# Binder replacements against aminoglycoside 6'-N-acetyltransferase I

The target is aminoglycoside 6'-N-acetyltransferase I from Alkalibacterium.

Target sequence: MKQIFVDVFSAEPWNDKWVDDAQVDSYLKDLTDYGNTLSFVLVDESDAVIGGALGYVTNWWEGREYYIKEFFVKESEQKQGLGSFFMKELSVHLKTLEIDYITLVTDYSVPAFSFYKKNGFKESTETAFMVRRIPD

Starting minibinder: MSEKNLYLFEFTFLPEGRGVINVYDLNDDDDDSSLSPKATIRWRKEDGEDVFELEDASSGETQLFSSLKEAFKAAREILKSQ

All structures and binding changes are predictions from a computational model, not measurements.

## K4R, F13P and L14Y

With K4R, F13P and L14Y, the binder is predicted to bind about equally well, so the starting design remains the incumbent, the best design so far. Loop residue R4 forms salt bridges with target D44 and E77. In the binder's first strand, P13 keeps target M1 but trades target F5 and T32 for T37, while Y14 makes no lasting contact. The ring at position 13 appears dispensable.

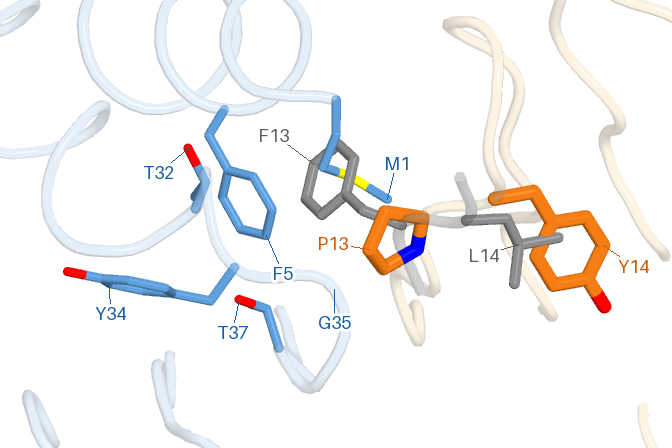
F13P and L14Y near target M1, F5, T32 and T37, with old side chains gray, new ones orange and target residues blue. Here and below, any dashes link polar atoms that lie close in one sampled model; the text goes by what most predictions agree on, which may be fewer bonds.

## F9I, F11Y and L26K

Together, F9I, F11Y and L26K seem to diminish predicted affinity. The first strand keeps its backbone hydrogen bonds to target V41 and S39, but Y11 loses target F5, perhaps because a hydroxyl suits this hydrophobic patch poorly. A new salt bridge from second-strand K26 to target E89 does not rescue the variant.

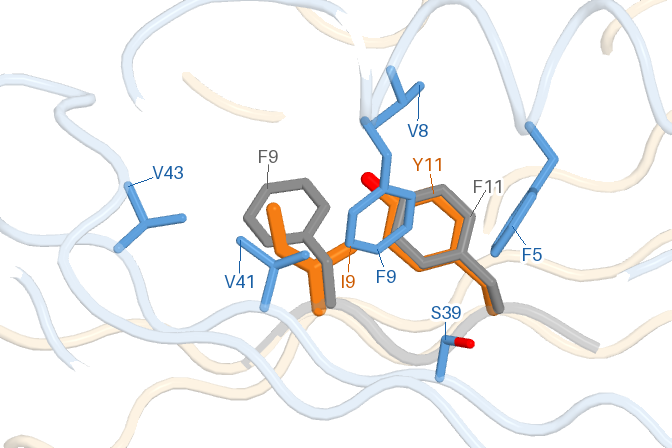
F11Y and F9I beside target F5, V8, S39, V41 and V43.

## L26K and R76K

Compared with the incumbent, the L26K and R76K variant is judged worse in modelled binding. K26 again pairs with target E89, and helix residue K76 preserves the salt bridge to target D47. However, binder K80 loses its bridge to that aspartate, and binder F11 loses target F9. Either replacement could be responsible.

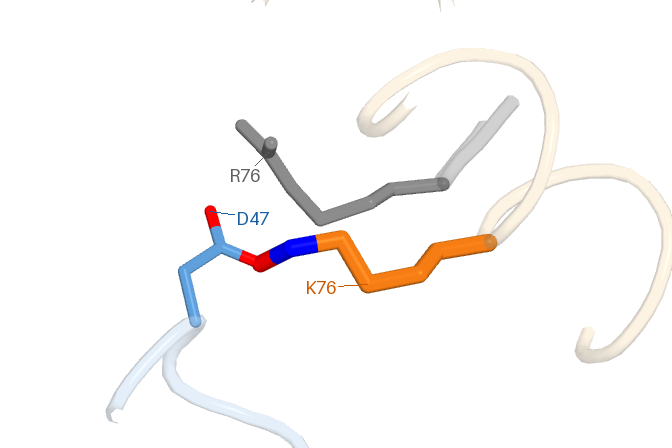
R76K beside target D47.

## L6Y, F13Y and L26Y

If L6Y, F13Y and L26Y are made, the binder is expected to bind worse. First-strand Y6 adds target L42, I50 and L82, Y13 retains the phenylalanine's partners, and Y26 rests against target E89. Elsewhere, binder E10 loses packing against target H93, and binder F11 loses target F9. These mixed changes do not clearly explain the decline.

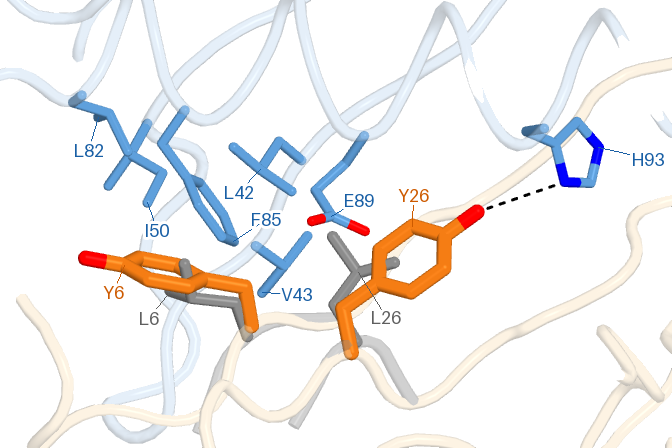
L6Y and L26Y among target L42, I50, L82, F85 and E89.

## M1K, E10D and F13L

The replacements M1K, E10D and F13L appear to weaken computed binding. At the binder's N-terminus, lysine only grazes target L82 and F85, which methionine covers. The shorter D10 keeps the hydrogen bond to target H93 but stops packing against it and target L38, while L13 loses target M1 and F5. Reduced nonpolar contact is a plausible cause.

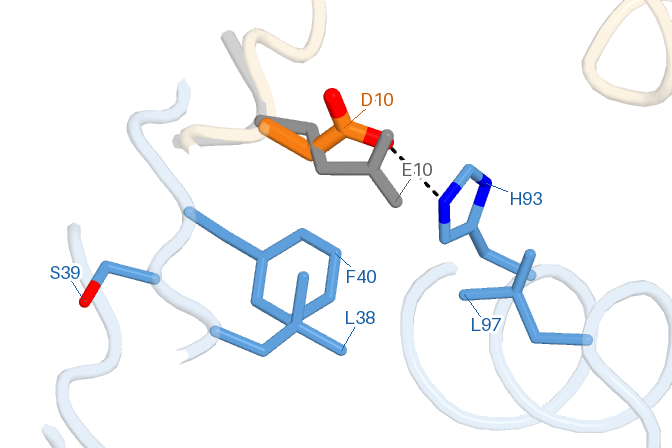
E10D near target L38, F40 and H93.

## K4R and L6E

The variant carrying K4R and L6E falls below the incumbent in predicted binding. R4 hydrogen-bonds to the backbone of target Q80 and lies against target L82 and F85. E6 exchanges target D44 and F85 for L42 and I50, placing a carboxylate among hydrophobic side chains, where shedding water is probably costly.

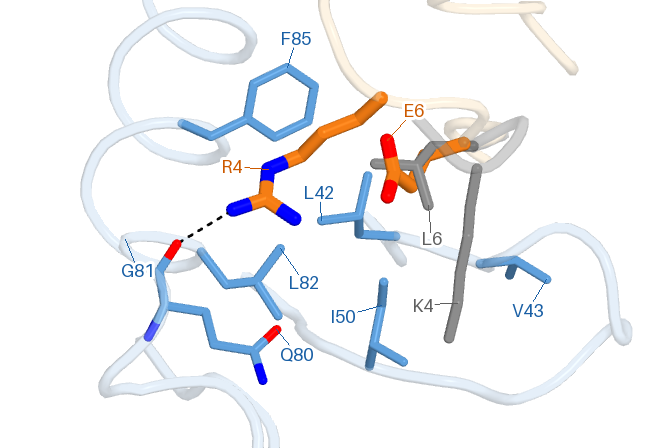
L6E and K4R with target L42, I50, Q80, L82 and F85.

## N5Y, T12Q and K80H

With N5Y, T12Q and K80H, the binder is expected to bind about as well as before. Y5 keeps the backbone hydrogen bond to target E45 but no longer packs against it, and Q12 remains marginal to the interface. H80 gives up the salt bridge to target D47, suggesting that this bridge contributes little.

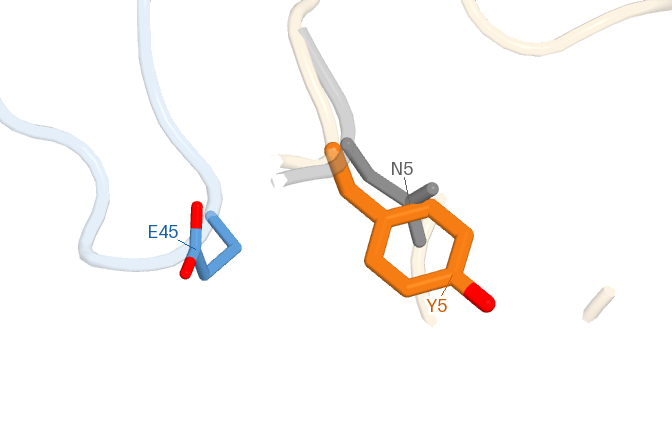
N5Y beside target E45.

## D28M and W43Y

Combining D28M and W43Y seems to enhance predicted affinity, and this variant becomes the incumbent. Loop residue D28 has no stable partner, whereas M28 reaches target L82 and F85, a nonpolar surface suited to methionine. Third-strand Y43 keeps target M1 and I4. Target M1 also gains packing from binder F11 and I21 and a backbone hydrogen bond with binder G17. Either region could supply the gain.

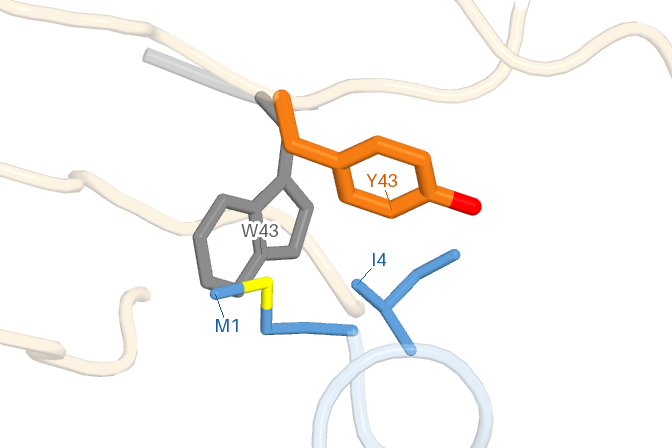
W43Y beside target M1 and I4.

## K4I, F13Q and F52Y

Against the new incumbent, the K4I, F13Q and F52Y variant is judged roughly equivalent in modelled binding and is not retained. I4 of the binder meets target K79, and fourth-strand Y52 keeps target I4. Q13 holds only target M1, again suggesting that the wider contacts of binder F13 are expendable.

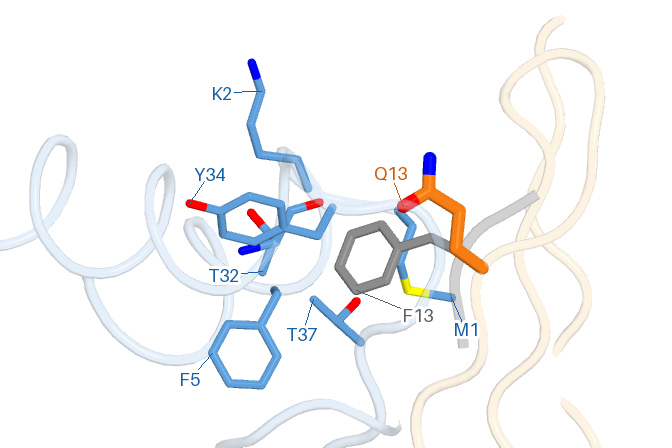
F13Q near target M1, F5, T32 and T37.

## Y7F, Y24Q and F52K

If Y7F, Y24Q and F52K are introduced, binding is predicted to worsen. F7 preserves the tyrosine's contacts, including backbone pairing with target V43. Second-strand Q24 largely withdraws from target H93, and K52 leaves target I4. Lost aromatic packing at binder positions 24 and 52 is the likelier explanation.

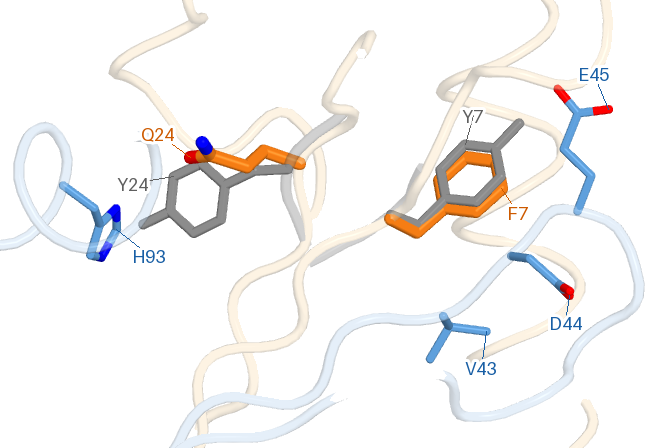
Y7F and Y24Q with target V43, D44, E45 and H93.

## F11I, F13P and Y24F

The set F11I, F13P and Y24F appears to strengthen computed binding and is carried forward. I11, a branched residue well suited to strands, keeps target M1, F5 and the backbone bond to target S39, while releasing target V8 and V41. P13 retains target M1 and T37. F24 stays against target H93, now joined by binder L8 and L35 as binder E10 loses its hydrogen bond there. More nonpolar packing around this histidine may help, though no replacement is tested alone.

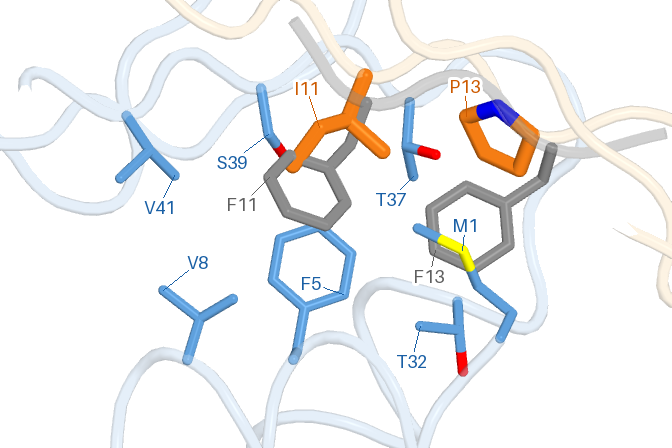
F11I and F13P among target M1, F5, V8, T37 and S39.

## L26Y and K80N

The L26Y and K80N variant is judged worse than the incumbent in predicted binding. Y26 keeps target F85 and E89 and adds a hydrogen bond to target H93. N80 loses the lysine's hydrogen bond to the backbone of target E45, and binder L6 loses target I50. Every variant replacing L26 has fared worse, which suggests a preference for leucine, although each includes other changes.

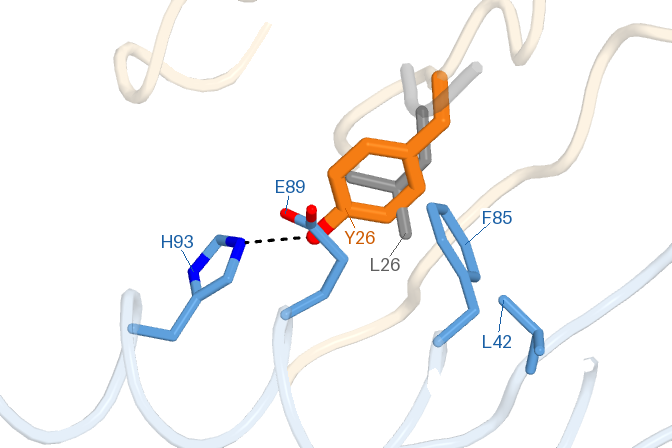
L26Y near target L42, F85, E89 and H93.

## L8F, F24Y and S34E

With L8F, F24Y and S34E, the binder is predicted to bind about equally well, and the incumbent stands. F8 adds target L42, F86 and E89, Y24 stays on target H93, and the backbone of loop residue E34 hydrogen-bonds to that histidine. Binder I11 loses target M1. The broader contact at position 8 brings no evident net benefit.

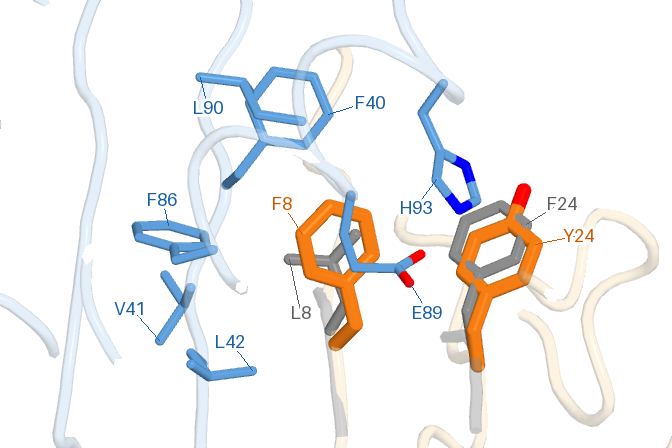
L8F and F24Y with target F40, L42, F86, E89 and H93.

## E10H, M28S and Y43F

Together, E10H, M28S and Y43F seem to diminish predicted affinity sharply. H10 adds target L38 and L97, and F43 adds target I4, but the small, polar S28 abandons target L82 and F85. That loss points to M28 as an anchor, although a cost from the histidine or the missing tyrosine hydroxyl cannot be excluded.

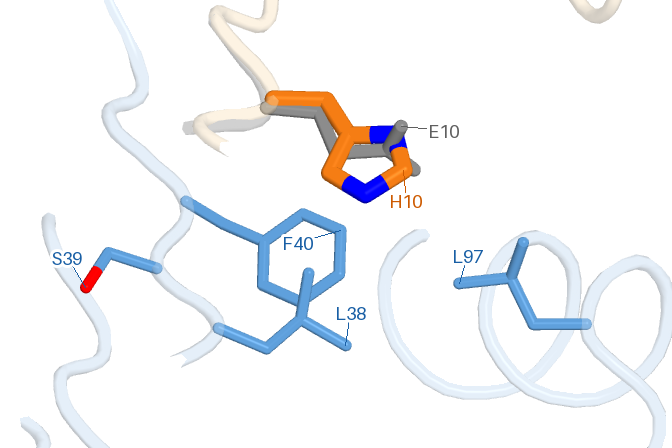
E10H beside target L38, F40 and L97.

## L6F, E10Q and L35T

The L6F, E10Q and L35T variant is judged better in modelled binding and becomes the incumbent. F6 keeps target L42, D44, I50 and F85 and extends to target L82, plausibly filling this largely hydrophobic site more fully. Q10 stays on target F40. T35 retains only target T96, while neighbouring binder S33 and S34 take up target V92 and H93. The earlier Y6 reaches the same residues as F6, so its hydroxyl or its companion replacements may explain the different outcome.

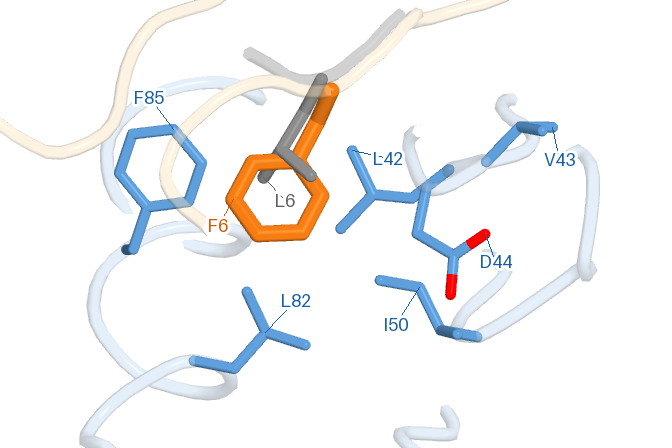
L6F among target L42, D44, I50, L82 and F85.

## I11W, F24L and R76N

If I11W, F24L and R76N are made, the binder is expected to bind far worse. W11 gains a hydrogen bond to the backbone of target T32 but loses target F5, and binder P13 loses target M1 and T37, suggesting that the indole is too bulky. L24 scarcely reaches target H93, and N76 reduces the salt bridge with target D47 to a hydrogen bond. Each may contribute.

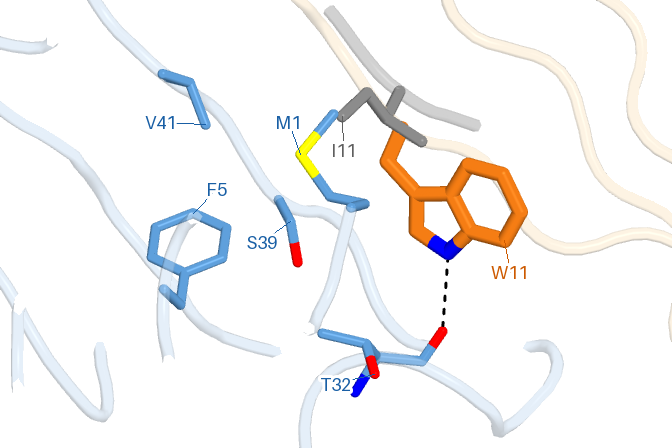
I11W near target M1, F5, T32 and S39.

## L68V and S81A

The helix replacements L68V and S81A seem to leave predicted affinity essentially intact and are not adopted. The smaller V68 still reaches target I4 and D7, and position 81 has no persistent target contact with either side chain.

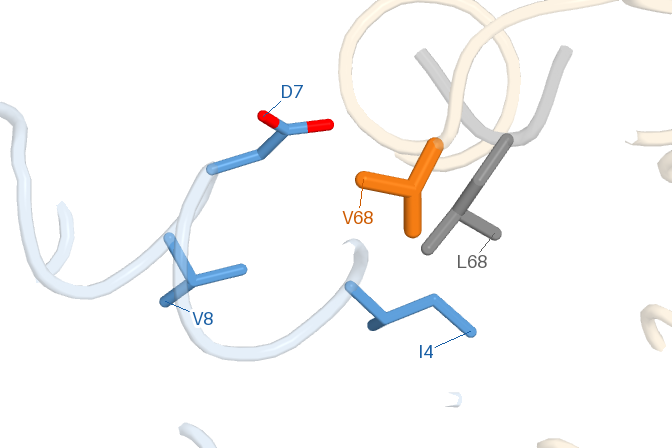
L68V beside target I4, D7 and V8.

## The resulting design and what the predictions favor

The best design carries L6F, E10Q, F11I, F13P, Y24F, D28M, L35T and W43Y. It is predicted to bind far better than the start, with a confidently modelled interface.

Final sequence: MSEKNFYLFQITPLPEGRGVINVFDLNMDDDDSSTSPKATIRYRKEDGEDVFELEDASSGETQLFSSLKEAFKAAREILKSQ

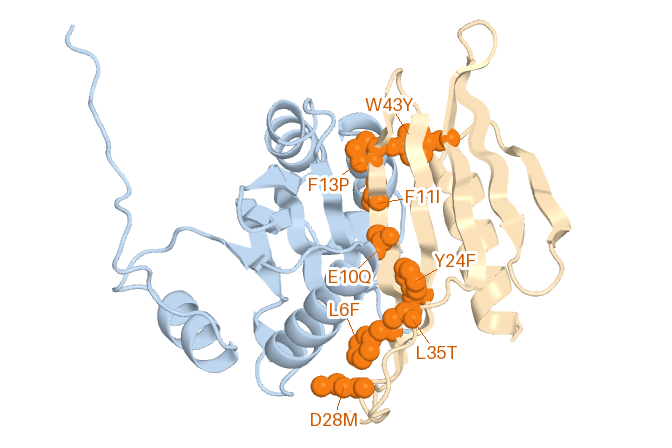
The final complex, with the target pale blue, the binder pale orange and side chains that differ from the start as orange spheres.

The predictions favor a binder strand whose positions 7, 9 and 11 pair through the backbone with target V43, V41 and S39, flanked by nonpolar packing. Side-chain preferences are inferences, since the replacements come in groups. Binder F6, L26 and M28 suit the surface around target F85, with F6 and M28 also covering target L82. Isoleucine at 11 suits target M1 and F5, an aromatic ring at 24 suits target H93, and arginine at 76 suits target D47. Binder L8 and Q10 cover target F40, Y43 meets target I4, and position 13 accepts proline.

The predictions disfavor a carboxylate at binder position 6, aspartate or histidine at 10, tyrosine or tryptophan at 11, and loss of the ring at 24 or 52. They also weigh against lysine or tyrosine at 26, a small polar residue at 28, and lysine or asparagine at 76. An added salt bridge or hydrogen bond is no assurance of better predicted binding, especially when hydrophobic contact is lost alongside it.